The starting design is a nanobody modelled against N-(5'-phosphoribosyl)anthranilate isomerase from Bacilli, an enzyme of tryptophan biosynthesis. Its CDR3 lies among the target's strands and adjoining loops, with CDR1 and CDR2 alongside.

Target sequence: MVQVKICGLKHETAVRAAVDVGADFLGFVFAHSKRQVSVEQAKQLAQNVPSHVKKVGVFVNEELSSIQHAITEAGLDYVQLHGDESPAFCQQIGVPVIKAFQVISTEDVEQIGAYDCAYYLLDSPAGKYRGGNGETFDWTLTKQYDFLNKRVILAGGLRQDNVQEAIDEVQPTAVDVSSGVETDGEKDVEKIQAFINTVKKGE

Starting design: QLQLVESGGGLVQAGGSMRLSCAASGSYFIPGMGWHRQAPGKQRELVAAIIGGSTKYDDSVKGRFTISRDNTKNTVYLQMNSLKVEDTAVYYCARIYSGALGFAKYWGQGTQVTVSS

Computed backbone of the complex, before any changes:
């Protein structure tokens, strides 16, 4: 069964919607972005999340002490490291780590082997378009990762209308979505529900 | 530590063209780089990003701006054509860690672009 992560949650209504339709992971972004939350905001959003739904804090090249503070205060189950964090840094975190990689070339696959993390998130900057303005991921590059016997989270440009193709092509452990379930930059409850329902398909 | 230095800004008449450059230090290859801008009284907004061979543009600049890179010089360029007064802003270069999630860090000092009518 493919698991679902909803990332970039800032408001209780979106958190509740994601939980109610069966999200497996909730992403709270502490890194600088339009989706950034404070530790206090994340604590408030997380307080009524049932234990079977995992809380993920997302960081980019953040100091260890700051990450550890967020883990404690917001009750994070996982830390997602989305920057240049080393294998050694990942081992210092204290909870299971999701390490994100920008998938550009086959050389990017080789660097993944140096890490020992709970999940490996593949964040492609590009879709199938060359020179276009699409955000879809070229999933043919990810076929080279299945030989690594690693738990993969597929991210980058996923939407309701492309997620099943991505699952069929990549066979990931989980899928991650952020902007693909937003309207005008805000989480859209109907899109969250539709995305999760598409992935779960009555399994 | 990564440092990014912008250059190429200045004054240009509406309808004109300008090319910005961003040189990176400390690393030979940087998978993702991009440009943001901040107009007076406004928040910093993404203009264009290039990650690997893939590009992303804000709707307001599509068809007018082109982002490119020279990996041999670790440099990213923003070619700005058909400039409008609304393009007046400080343009910042940044390291882009996710185009889809909007993660950017290691901002340069910025370069002023002023478009006169």

Numbering is sequential along each chain and follows no antibody scheme. In CDR3, binder R95 and Y97 meet target D84, binder S98 meets target D123, and binder F103 rests against target V60 and H82. Binder P31, I51 and S54 touch target I104, P125 and A126, respectively. All structures and effects on binding described here come from computation, not experiment.

The first trial, A100D, replaces a CDR3 alanine that only grazes target R35, G156, G157 and S179. Swapped into the starting design, the edit boosts predicted binding, and this variant becomes the current lead. The aspartate hydrogen-bonds to target S179 and, through its backbone, to R35, which probably helps anchor the loop.

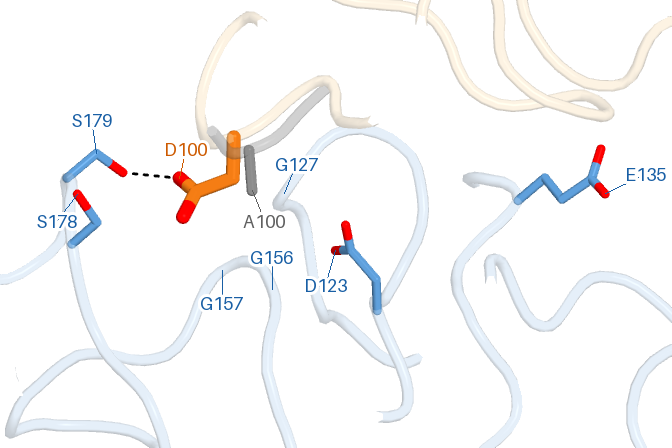
A100D beside target G156, G157, S178 and S179, with the old side chain gray, the new one orange and target residues blue. Dashes in these pictures mark polar contacts in a single prediction; the text counts only contacts that most of the models share.

F103S replaces the CDR3 ring lying against target V29, A31, S33, V58, V60 and H82. Should it be adopted, the target is expected to be held far more weakly. No reliable pose emerges; serine is probably too small and polar for this largely hydrophobic patch.

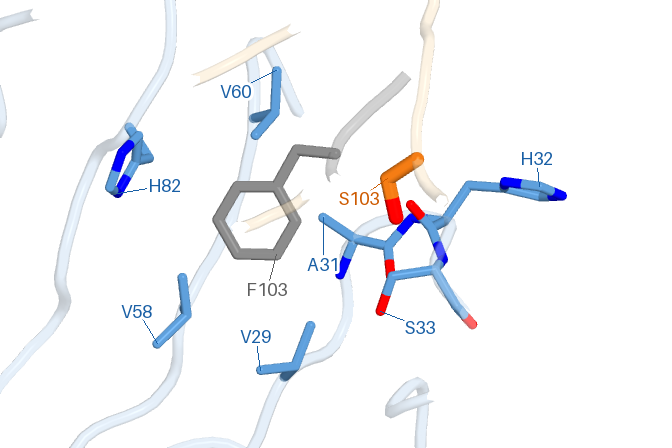
F103S, laid onto the earlier design's pose, near target V29, V58, V60 and H82.

Y97R changes a CDR3 tyrosine that contacts target V60, G83 and D84 and hydrogen-bonds to N61, D84 and, by its backbone, Q102. In this variant, predicted recognition of the target is far poorer. The binder cannot be placed with confidence. Despite the nearby acid, a flexible arginine presumably cannot replace the ring and its hydroxyl.

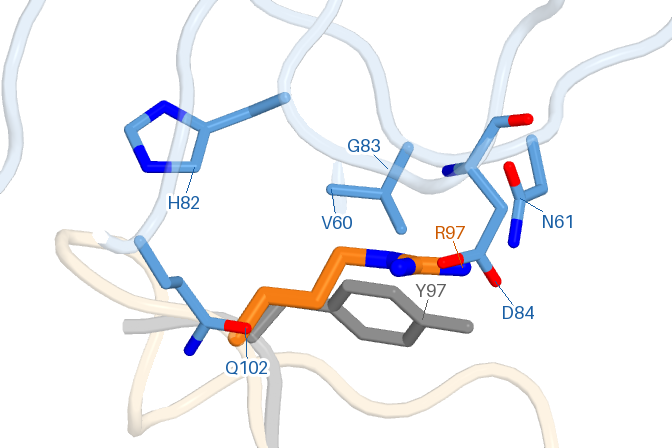
Y97R, laid onto the earlier design's pose, near target V60, N61 and D84.

K105W alters a CDR3 lysine that lies against target N61 and hydrogen-bonds to the backbone of V60 and N61. Placed in the current lead, it severely impairs modelled binding. The pose is uncertain, but a bulky indole plausibly forfeits those bonds and crowds the target loop.

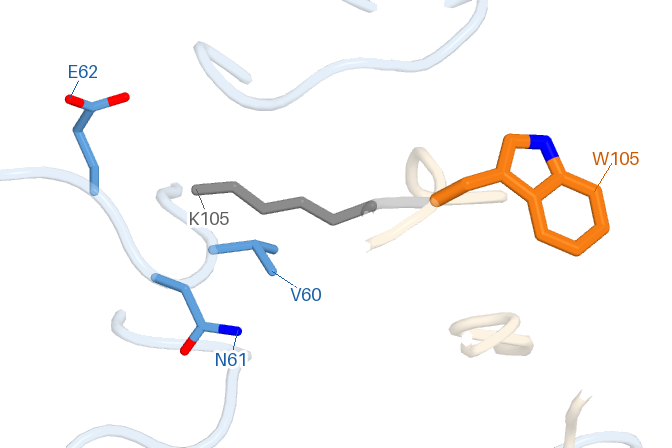
K105W beside target V60, N61 and E62.

S98Y replaces the CDR3 serine that hydrogen-bonds to target D123. If it is adopted, the predicted hold on the target is much weaker. No dependable pose results, and a likely explanation is a lack of room for the ring.

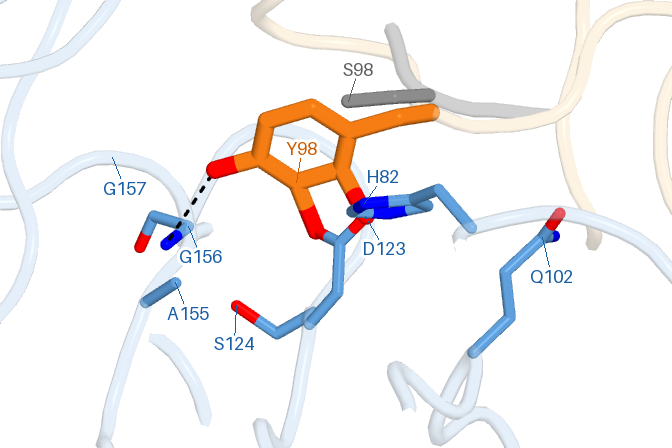
S98Y near target H82, Q102 and D123.

F103L returns to the phenylalanine spanning target V29, A31, S33, V58, V60 and H82. In this variant, computed recognition is far better, and the edit joins A100D in the current lead. Leucine touches only target V60 and H82, while binder D100 gains a hydrogen bond to the backbone of target S178. A smaller hydrophobe may let the loop seat better, even though binder D100 and K56 now approach the like charges of target D176 and R35, respectively.

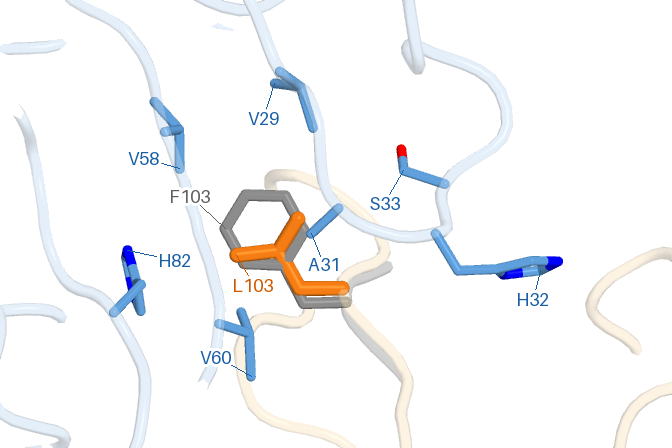
F103L among target V29, A31, V58, V60 and H82.

R95A shortens a CDR3 arginine that forms a salt bridge with target D84 in the starting design but only brushes it in the current lead. The swap sharply impairs predicted binding. Alanine makes no lasting contact and the pose shifts: binder Y97 loses target V60 and N61, binder I51 loses target P125, and binder K105 pairs with target D84. The arginine may therefore help set the binder's orientation.

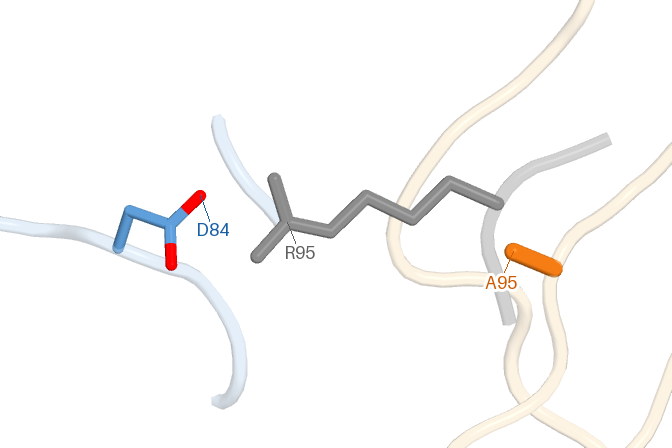
R95A beside target D84.

L101Y changes a CDR3 leucine that touches target C7 and S178 and bonds through its backbone to S33 and R35. Should it be adopted, the target is predicted to be held about equally tightly, so leucine stays. Tyrosine keeps the backbone bonds, contacts target C7, V58, H82 and D176, and hydrogen-bonds to K5, Q80 and D176. The cost of burying polar groups may offset these additions.

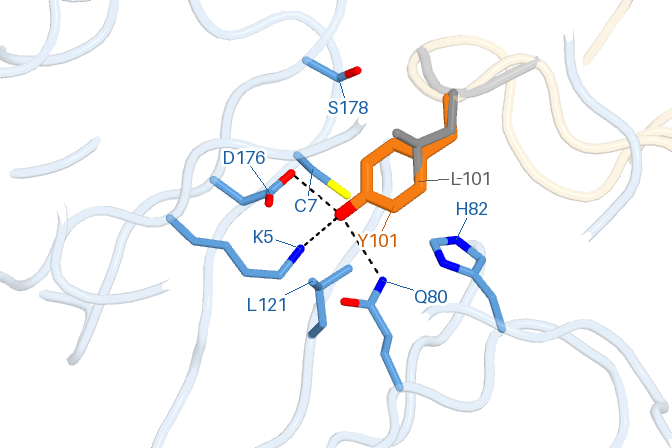
L101Y among target K5, C7, Q80 and D176.

S54W replaces a CDR2 serine that rests on target P125 and hydrogen-bonds to its backbone. Modelled recognition is essentially unchanged, and the edit is not kept. Tryptophan makes the same contacts, suggesting that its extra bulk goes unused.

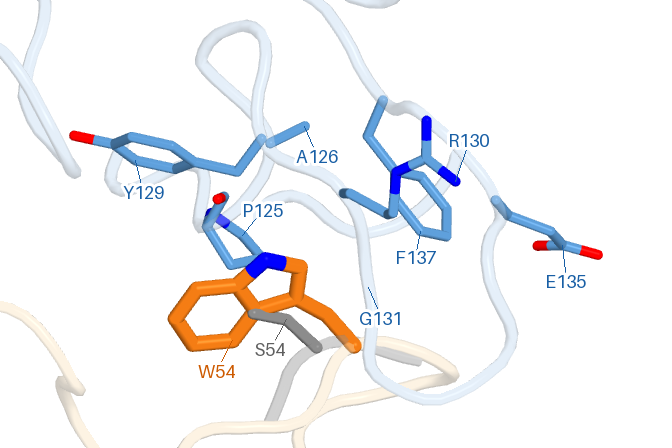
S54W near target P125, A126 and Y129.

S98T adds a methyl group to the serine that touches target H82 and hydrogen-bonds to D123. Introduced into the current lead, it greatly impairs computed binding. Both contacts persist, so they do not explain the loss. Together with S98Y, the result suggests little tolerance for anything larger than serine.

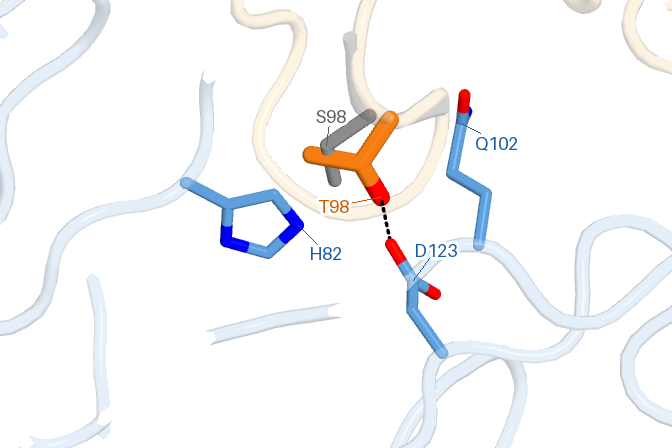
S98T beside target H82, Q102 and D123.

I51A trims a CDR2 isoleucine lying against target P125. With this edit, the target is expected to be held more weakly. Alanine still reaches the proline, but binder Y97 and A104 lose their backbone hydrogen bonds to target Q102 and H32, respectively. A larger side chain here may brace CDR3.

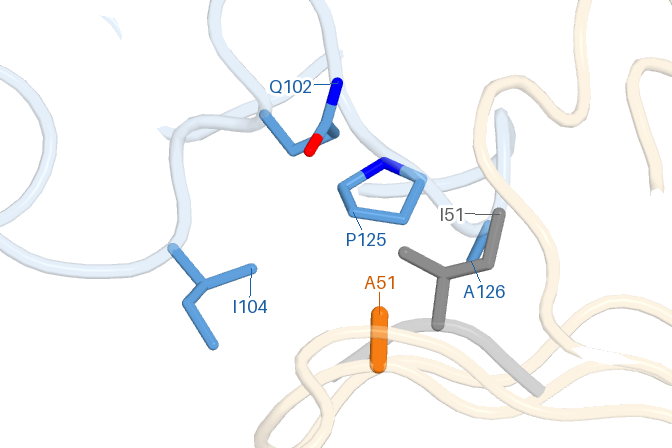
I51A near target Q102, I104 and P125.

L103T replaces the leucine seated on target V60 and H82. In this variant, predicted recognition is far poorer. Threonine touches only target A31, and binder D100 loses its bonds to the backbone of target S178 and S179. As with serine, a small polar residue seems unable to hold this patch.

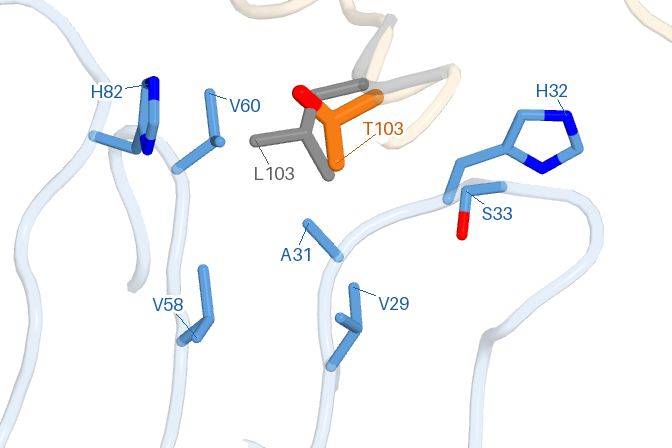
L103T among target A31, V60 and H82.

S54N revisits the serine bonded to the backbone of target P125. Swapped in, it scarcely alters predicted binding, and serine stays. Asparagine touches the proline without the hydrogen bond, which suggests that the bond contributes little.

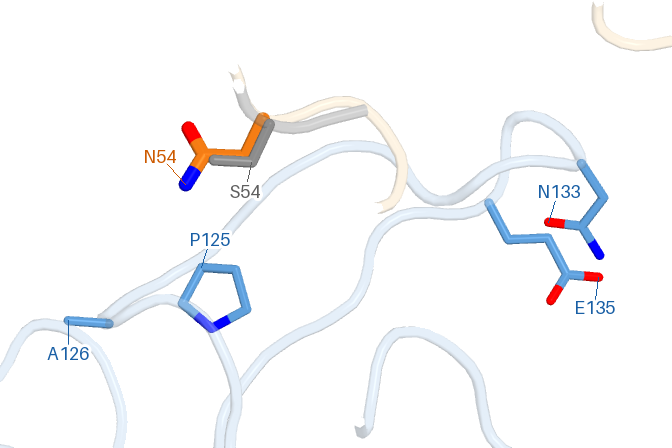
S54N beside target P125 and A126.

G99L adds a side chain to a CDR3 glycine that has no persistent target contact. Once it is adopted, the target is predicted to be held more tightly, and the edit enters the current lead. Leucine lies against target P125, probably burying more of that nonpolar ring.

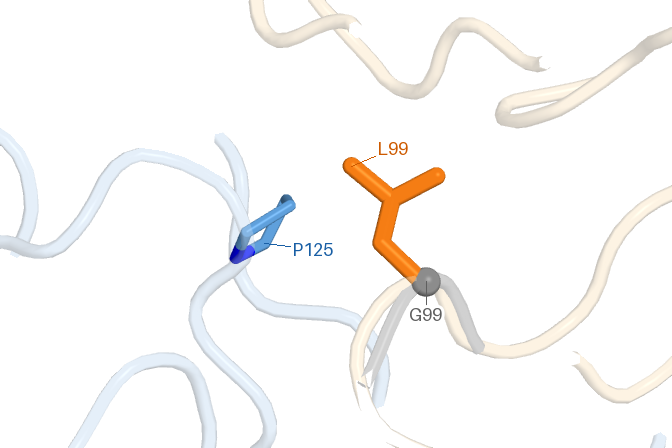
G99L beside target P125.

S54V changes the CDR2 serine, which now touches target P125 and hydrogen-bonds to the backbone of A126. Computed recognition remains about the same, and the edit is set aside. Valine contacts both residues without the bond, again pointing to a permissive position.

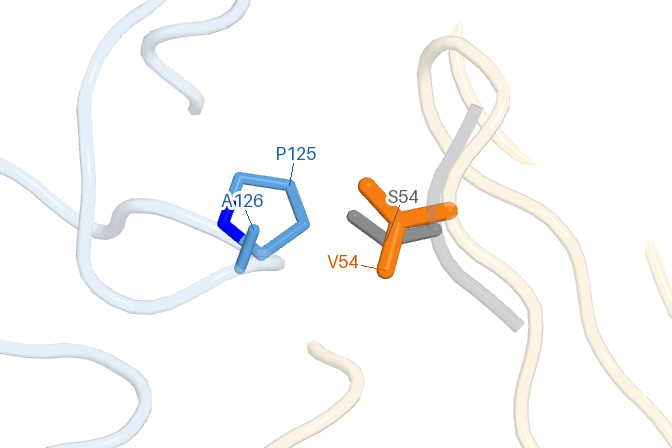
S54V beside target P125 and A126.

K105G removes the lysine side chain that touches target V60 and bonds to the backbone of V60 and N61. In the current lead, the change impairs modelled binding. Glycine makes no stable contact, and binder Y106 loses its hydrogen bond to target N61. Lysine probably secures this stretch of CDR3 in a way that neither glycine nor tryptophan can.

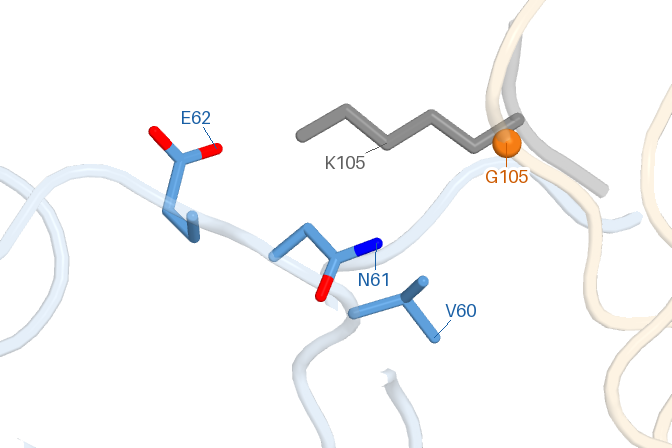
K105G near target V60, N61 and E62.

I51M exchanges the isoleucine now touching target I104 and P125. Should it be adopted, the expected hold on the target is about as tight, so isoleucine stays. Methionine contacts target Q102 and P125, and apparently supplies the nonpolar bulk that alanine lacks.

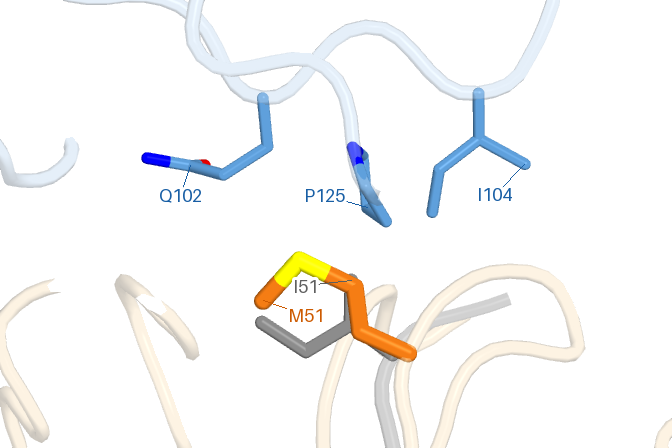
I51M near target Q102, I104 and P125.

D100Y replaces the aspartate that hydrogen-bonds to target S178 and S179 while sitting near the like charge of D176. Predicted recognition is intact but no better, and aspartate is retained. Tyrosine hydrogen-bonds to target D176 and lies against a surface that includes H82, D123, A155, G156 and V177. Broader packing and relief of repulsion may balance the lost bonds to the serines.

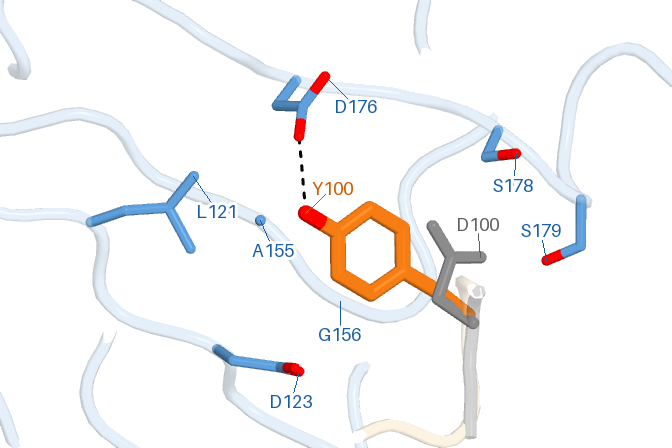
D100Y among target D123, G156, D176 and S178.

The best design overall carries G99L+A100D+F103L. Its predicted binding is far better than that of the start, and its interface is modelled with confidence.

Final design: QLQLVESGGGLVQAGGSMRLSCAASGSYFIPGMGWHRQAPGKQRELVAAIIGGSTKYDDSVKGRFTISRDNTKNTVYLQMNSLKVEDTAVYYCARIYSLDLGLAKYWGQGTQVTVSS

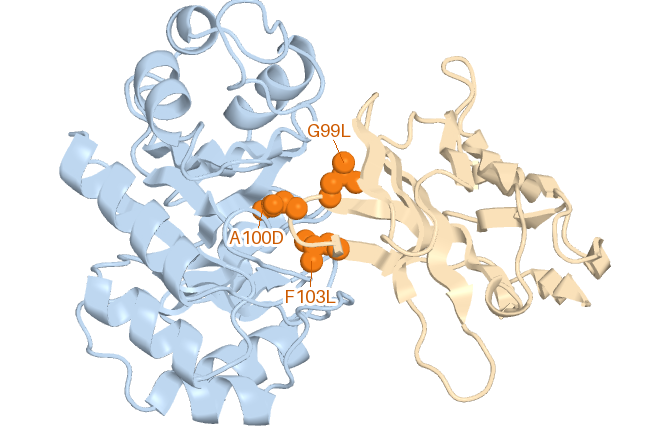
The whole final complex, with the target pale blue, the binder pale orange and the side chains that differ from the start as orange spheres.

Against this target, the predictions favor an interface carried by CDR3. They prefer a medium-sized hydrophobe, leucine, at binder position 103 against target V60 and H82, and another at position 99 against target P125. Binder R95 and Y97 are favored facing target D84, the small hydroxyl of binder S98 facing target D123, and binder K105 along the backbone of target V60 and N61. Binder position 100 benefits from a side chain that can hydrogen-bond, with aspartate and tyrosine faring alike, while position 101 accepts leucine or tyrosine. In CDR2, position 51 prefers a sizeable nonpolar residue, and position 54 tolerates every replacement tried. The predictions argue against small polar residues at 103, added bulk at 98, arginine at 97, alanine at 51 or 95, and glycine or tryptophan at 105. Extra contacts alone do not ensure better predicted binding.